# Antibody Fv variants against an Imm33 domain-containing protein

The starting design is an antibody Fv modelled against an immunity protein Imm33 domain-containing protein from Actinomycetes. Its heavy chain (HC) lies mainly across the target's strands and a nearby loop, while its light chain (LC) sits mostly against a helical stretch.

Target sequence: MGTFDCIPRAGGCVVSKNVINGVAPVRWMVRHEPLNPMDNGWRVFSGIDTDEFIADPHNMAVVDYNTLCDIEPACIPVFALPAGSDIQLIIDDEGRRRWFDSNSGDELLF

Starting design: VH: QITLKESGPTLVKPTQTLTLTCTFSGFKLRIPGRAISWIRQPPGKALEWLALIEYDDDTENNPSLKSRLTVTKDTSKNQVVLTMTNMDPVDTATYYCARRRLLIGFNYWGQGTLVTVSS VL: DIQMTQSPSSLSTSVGDRVTITCRASQGIYLGLAWYQQKPGKAPKLLIYEVAFLQSGVASRFSGSGSGTDFTFTISSLQPEDVATYFCQQRYSSPPTFGQGTKLEIK

In silico complex, binder last:
Amino acid sequence: MGTFDCIPRAGGCVVSKNVINGVAPVRWMVRHEPLNPMDNGWRVFSGIDTDEFIADPHNMAVVDYNTLCDIEPACIPVFALPAGSDIQLIIDDEGRRRWFDSNSGDELLF
Amino acid sequence: QITLKESGPTLVKPTQTLTLTCTFSGFKLRIPGRAISWIRQPPGKALEWLALIEYDDDTENNPSLKSRLTVTKDTSKNQVVLTMTNMDPVDTATYYCARRRLLIGFNYWGQGTLVTVSS
Amino acid sequence: DIQMTQSPSSLSTSVGDRVTITCRASQGIYLGLAWYQQKPGKAPKLLIYEVAFLQSGVASRFSGSGSGTDFTFTISSLQPEDVATYFCQQRYSSPPTFGQGTKLEIK
């Protein structure tokens, strides 16, 4: 039963090394159209990332989306959101994960 | 729906101080990676970034105009205010406020307001 | 400041043609490049961010490529509604700076 919590053929995404290296948690994600068949379009950032940091590809890592989900399981339910999605992850004082649409501010319910 | 709207005087005399207000709705400024910027465009010329105010109240001014610019915000009114001192006819431009989003850039703009500086 | 230089400054071509506009940065900006469309009397509209990614709601005939200092914006098949001025903008280093624009017209 626990062997089926991964997303089959989820594809690759681009993740801030601040997230990968545990410097800061996932804070927001943007999904654009895939650049190639291996790319699922997700781009994942921490709350401390700057435009300068993000623009340099040496600060970003290409990982399987399931690797991202191992770091932050709240990324599992948002995987299927369409290209154009721009979402924020709020982690409250009790560690609860809540997603919000970046434009409207509305909470996403799963 | 996300909107931004610039308001303020459309005619200013040389040496006067310009105050423009950006009133926004449909989003919260207090989300990391989000900022409001002021950008101007002289007639027929390139856009020039003036200043921004970040979600955490940090501000940054274009170094070429730094001493002339102040940006503040009033989150209770959903407003960002630009103050620009010592106006000169070369400052005649359409002034925009725009929402900056990290990675994406200026993805929402106000309609702009033309400010003419003349005696 | 990073200077952004566009070429050509103006372009007149026919509906259905491929349009290519180039942008050069005065120093390397990695992938920190965006493209905007501006119609007369209107605010700029973001088309492409991070060199190549289409903003939501932007037609697939628009594309971007390049890296480092040299960037290209392409309209694969020009449409009448694409008559506008197009700008590149770097977001890598503050202050963000804009190209002088390329005015695109239909013959």

Binder residues are marked HC or LC, and unmarked residues belong to the target. Numbering is sequential along each chain. All structures and binding changes are computational predictions, unconfirmed by measurement.

1. LC L31D and LC F53S are made together. In CDR-L1, LC L31 shares a backbone hydrogen bond with A55, and in CDR-L2, LC F53 rests on H32 and L35. The pair is expected to reduce affinity greatly, and the parent sequence stays. No reliable pose emerges. Making two hydrophobic side chains polar may cost packing, but their effects cannot be separated.

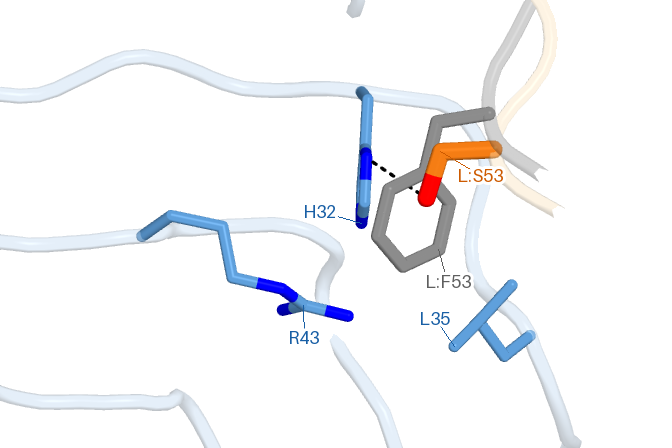
LC F53S near target H32, L35 and R43, with the old side chain gray, the new one orange and target residues blue. These views use one predicted model apiece and draw its polar contacts as dashes; only those that persist from model to model count as bonds in the text.

2. HC I31R replaces a CDR-H1 isoleucine that lies against Q88. The variant is predicted to bind worse and is dropped. Its placement is uncertain, though a long, charged side chain may fit less well here than a compact hydrophobic one.

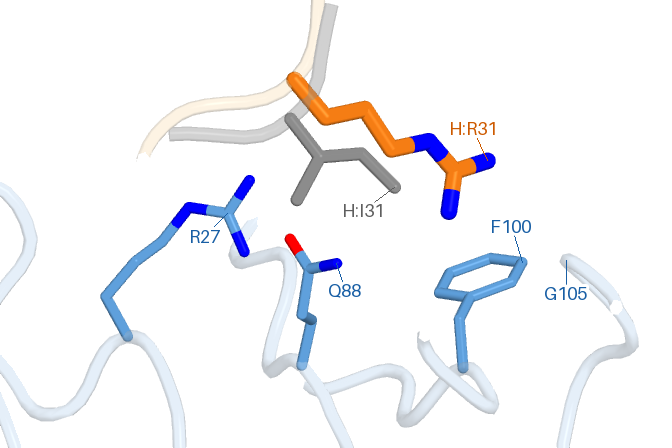
HC I31R with target R27, Q88, F100 and G105.

3. LC L31M and LC F53K change the leucine whose backbone bonds to A55 and the ring that meets H32 and L35. The calculation strongly disfavors the pair, so neither is kept. There is no dependable pose to inspect. Lysine may be a poor partner for L35, but the methionine could also contribute.

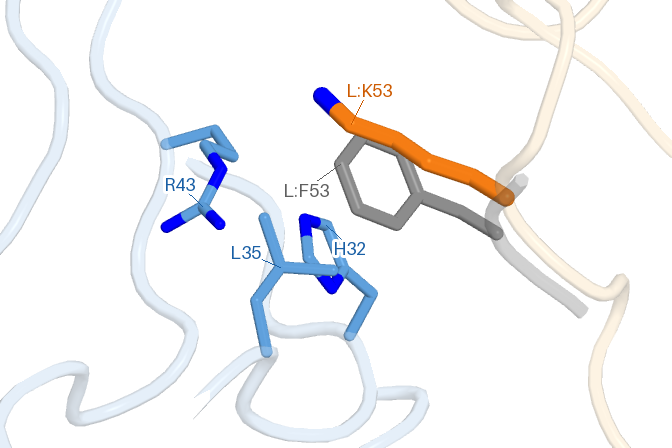
LC F53K with target H32, L35 and R43.

4. LC G32P puts proline in place of a CDR-L1 glycine that only grazes A55. Predicted binding is sharply reduced, and the glycine stays. The complex cannot be modelled with confidence. Proline restricts the backbone and may distort the loop that presents LC Y30 and LC L31.

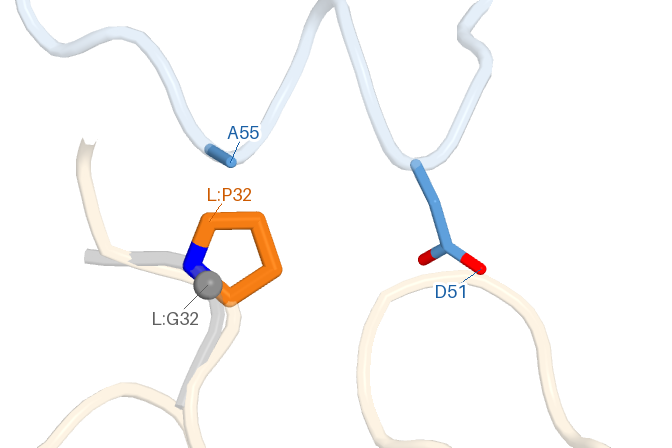
LC G32P, laid onto the parent sequence's pose, with target D51 and A55.

5. HC I31E is combined with LC Y30N. The isoleucine contacts Q88, and the CDR-L1 tyrosine lies along A55, D56 and P57. Together the edits are expected to hurt badly, and both are discarded. No trustworthy pose results. Each edit gives up nonpolar surface, so either could be responsible.

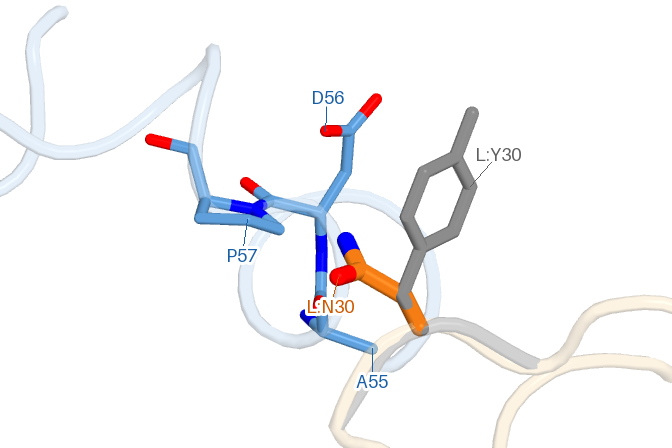
LC Y30N, laid onto the parent sequence's pose, with target A55, D56 and P57.

6. HC I104L and LC Y92H alter a CDR-H3 isoleucine touching V30 and a CDR-L3 tyrosine resting on E52 and A55. This variant is predicted to bind much worse and is set aside. Without a reliable pose the cause is unclear, although side-chain shape may matter at one or both sites.

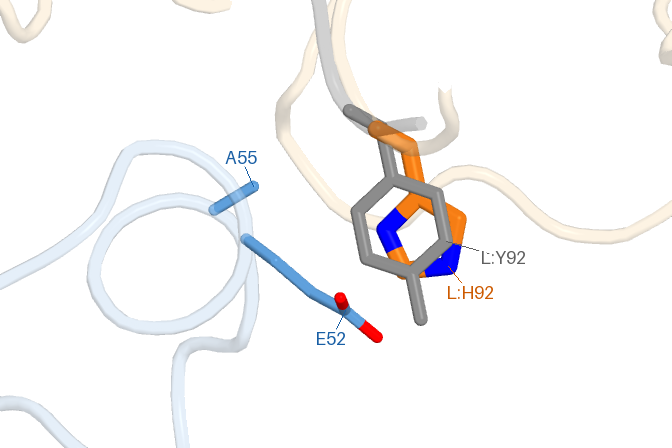
LC Y92H with target E52 and A55.

7. HC L103F enlarges a CDR-H3 leucine that sits against V30 and F45 and hydrogen-bonds to D51 through its backbone. The edit is expected to enhance affinity and enters the parent sequence. Phenylalanine keeps those contacts and also reaches W28, R43 and I54. Its broad ring probably fills this largely hydrophobic patch more completely.

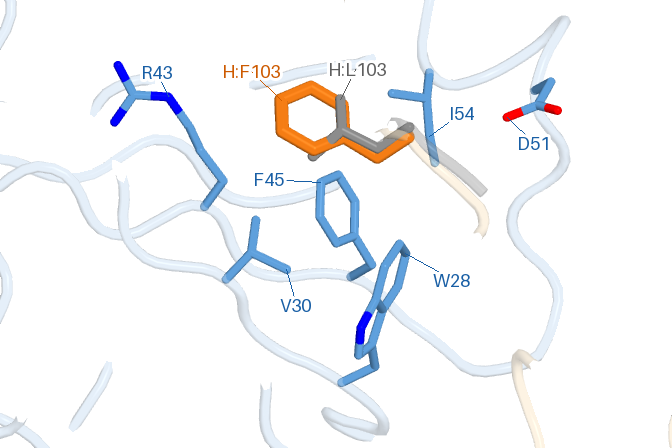
HC L103F with target W28, V30, R43, F45, D51 and I54.

8. LC Y30N, now on its own, removes the ring that covers A55, D56 and P57. It is strongly disfavored by the calculation, and tyrosine is retained. The pose is again uncertain. A small amide probably cannot replace the contact an aromatic face makes with proline, and this edit could account for much of the loss in round 5.

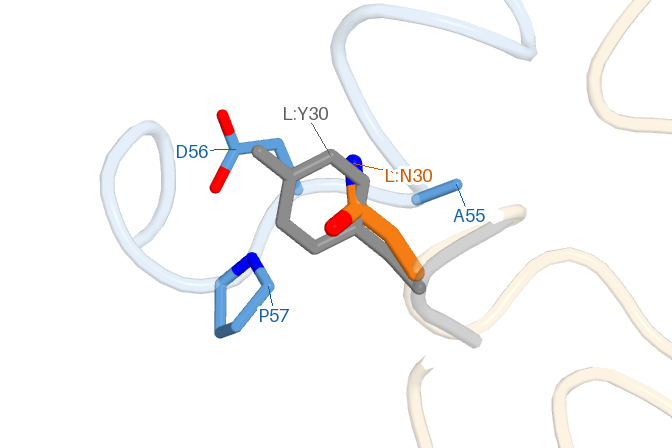
LC Y30N with target A55, D56 and P57.

9. HC L102F changes a CDR-H3 leucine that now contacts W28, T50, D51 and I54. Predicted binding is essentially unchanged, so the parent sequence keeps leucine. The ring gives up D51 and adds F45 and D49, while LC Y92 gains a hydrogen bond to E52. However, HC F103 loses its backbone bond to D51, and HC I31 loses its packing against Q88. These gains and losses plausibly cancel.

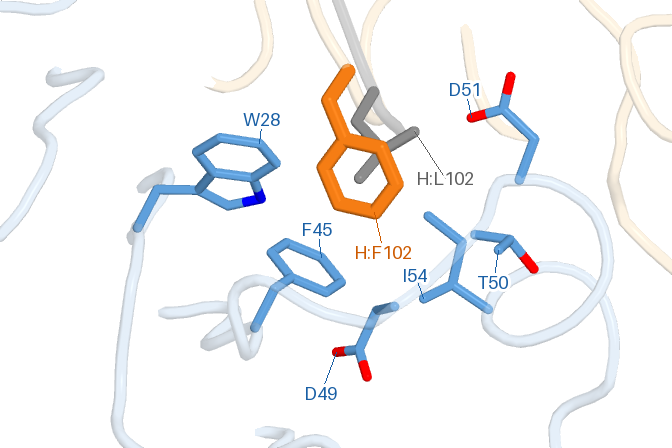
HC L102F with target W28, F45, D49, T50, D51 and I54.

10. LC Y30T puts a short, branched residue where tyrosine spans A55, D56 and P57. It is expected to reduce affinity substantially and is not kept. The modelling yields no dependable placement. Like asparagine, threonine is probably unable to cover the same surface.

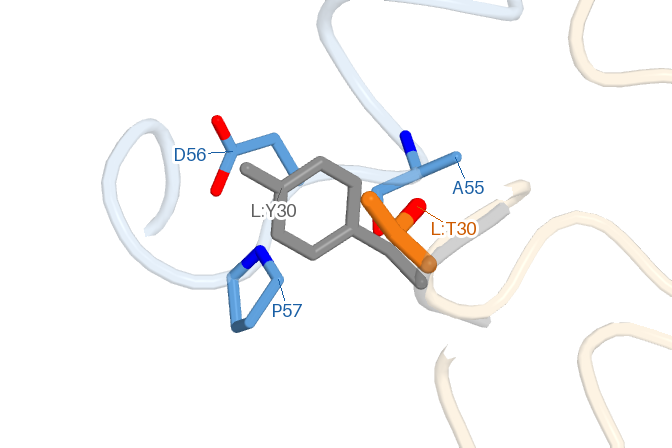
LC Y30T with target A55, D56 and P57.

11. LC Y30G removes the side chain over A55, D56 and P57 altogether. The variant is predicted to bind worse, and the parent sequence stands. Glycine only brushes A55. Elsewhere, the parent's salt bridge from HC R100 to D51 disappears, as does the contact of HC L102 with T50. Lost packing is a likely cause, but the contacts do not explain why glycine costs less than asparagine or threonine.

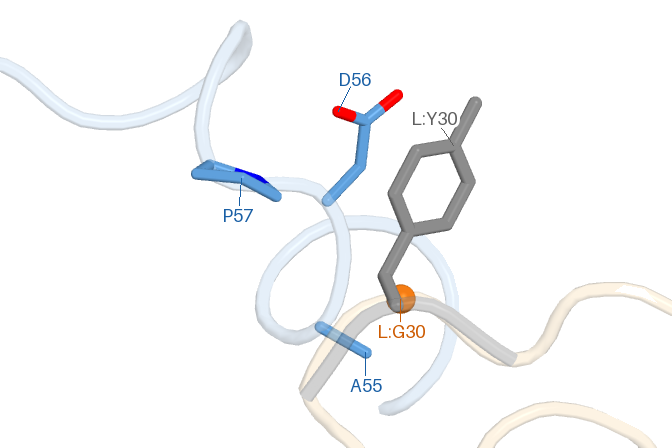
LC Y30G with target A55, D56 and P57.

12. HC P32V and LC F53I replace a CDR-H1 proline against R27 and the phenylalanine against H32 and L35. Predicted binding is improved, and both edits are carried forward. The new residues meet the same partners as the old, so the contacts offer no clear explanation. Valine may relax the loop, or isoleucine may fit more snugly, but neither can be credited alone.

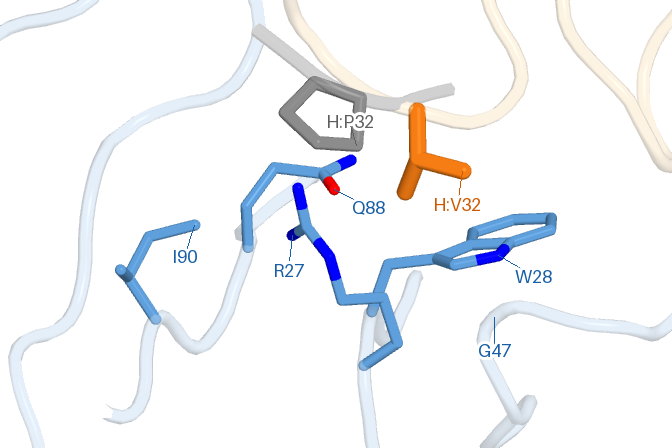
HC P32V with target R27, W28, G47, Q88 and I90.

13. HC R101T comes with LC I29L. The CDR-H3 arginine lies against W28 and forms a salt bridge with D86, whereas the CDR-L1 isoleucine has only marginal contact with A55. The pair is expected to hurt severely and is dropped. Threonine scarcely reaches D86, and leucine remains marginal at A55. HC R34 picks up a salt bridge to D86, HC L102 gains I54 and HC F103 gains H32, while LC Y30 loses A55. Losing the HC R101 interactions is a plausible cause, though a shift in CDR-L1 may contribute.

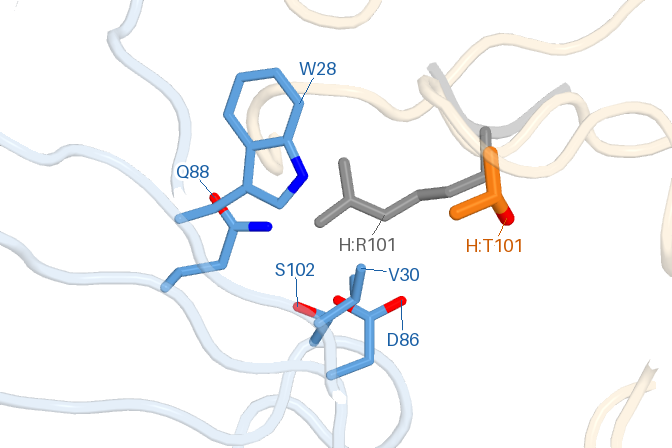
HC R101T with target W28, V30, D86, Q88 and S102.

14. LC Y30F takes just the hydroxyl off the tyrosine lying on A55, D56 and P57. Predicted binding is greatly reduced, so tyrosine stays. The ring still meets D56 and P57, but both it and LC Y92 lose A55, and HC F103 loses W28. LC R91 gains a hydrogen bond to the D51 backbone. The hydroxyl may help seat the ring, although no hydrogen bond from it to the target is seen that would explain so large a loss.

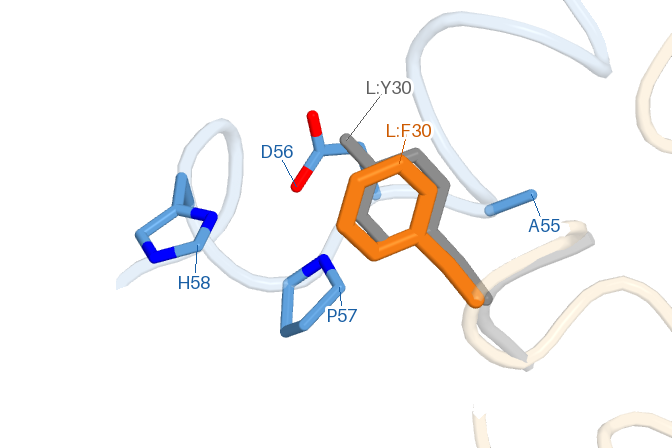
LC Y30F with target A55, D56, P57 and H58.

15. HC V32R exchanges the valine resting on R27 for arginine. The calculation disfavors the edit, and valine remains. Arginine still contacts R27, adds a hydrogen bond to the G47 backbone and bonds to Q88 through its own backbone. Placing a positive charge beside R27 may outweigh those bonds, and LC Y92 also loses contact with A55.

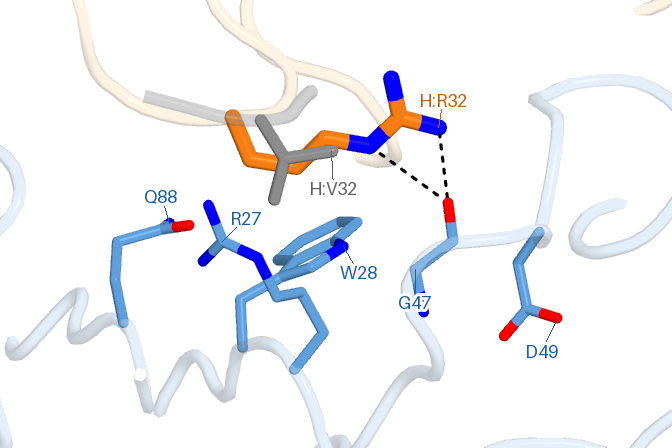
HC V32R with target R27, W28, G47, D49 and Q88.

16. HC R34I replaces a CDR-H1 arginine that touches S102 and hydrogen-bonds to its backbone. The variant is predicted to bind much better and becomes the parent sequence. Isoleucine itself makes no consistent target contact. HC F27 now rests on N103 and LC R91 bonds to the D51 backbone, while HC R100 loses its salt bridge to D51. The benefit is probably indirect, perhaps from a better-seated CDR-H1 or less crowding of positive charge near the CDR-H3 arginines.

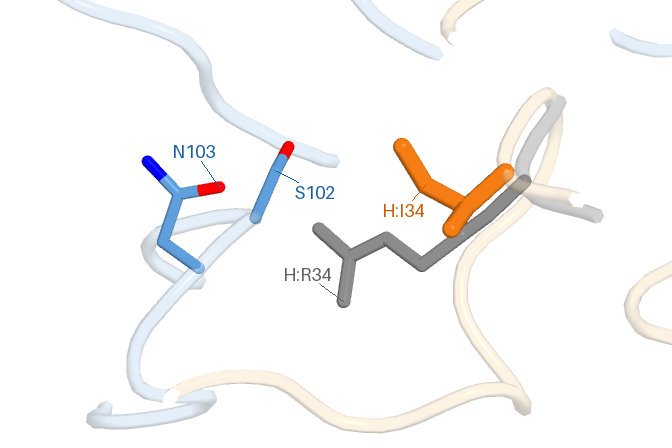
HC R34I with target S102 and N103.

The best design is the round 16 variant, which carries HC P32V, HC R34I, HC L103F and LC F53I. It is predicted to bind much better than the starting design, and its interface is modelled with confidence.

Final design: VH: QITLKESGPTLVKPTQTLTLTCTFSGFKLRIVGIAISWIRQPPGKALEWLALIEYDDDTENNPSLKSRLTVTKDTSKNQVVLTMTNMDPVDTATYYCARRRLFIGFNYWGQGTLVTVSS VL: DIQMTQSPSSLSTSVGDRVTITCRASQGIYLGLAWYQQKPGKAPKLLIYEVAILQSGVASRFSGSGSGTDFTFTISSLQPEDVATYFCQQRYSSPPTFGQGTKLEIK

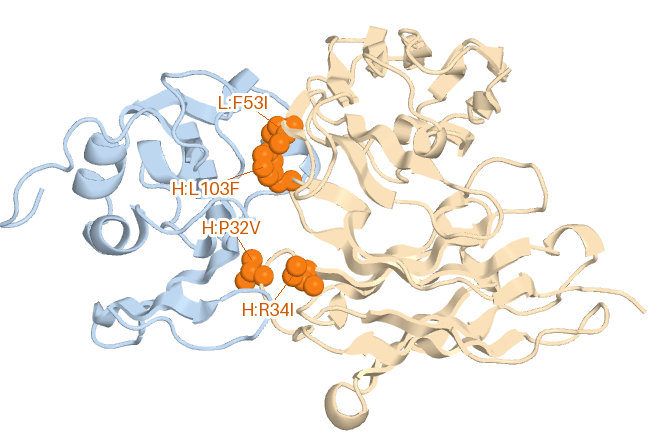
The whole final complex, with the target pale blue, the binder pale orange and the side chains that differ from the start as orange spheres.

Against this target, the predictions favor a hydrophobic CDR-H3 over W28, V30, F45 and I54. Phenylalanine suits HC 103, while leucine is enough at HC 102. Polar contacts surround this patch: HC R101 pairs with D86, LC R91 pairs with D51, and HC R99 hydrogen-bonds to N103. None of these arginines was edited alone, so the case for keeping them is mainly structural.

Along A55 to P57, the clearest predicted preference is tyrosine at LC 30, where even phenylalanine is disfavored. The calculations also favor compact hydrophobic residues: isoleucine at HC 31 against Q88, isoleucine at HC 34 despite its lack of steady contact, and, as a pair, valine at HC 32 against R27 with isoleucine at LC 53 against H32 and L35.

The predictions argue against arginine at HC 31, HC 32 or HC 34, even where it adds hydrogen bonds, and against proline at LC 32. Polar residues at LC 53 and the replacements tried at LC 29, LC 31, LC 92, HC 101 and HC 104 also warrant caution, though they were tested only in pairs.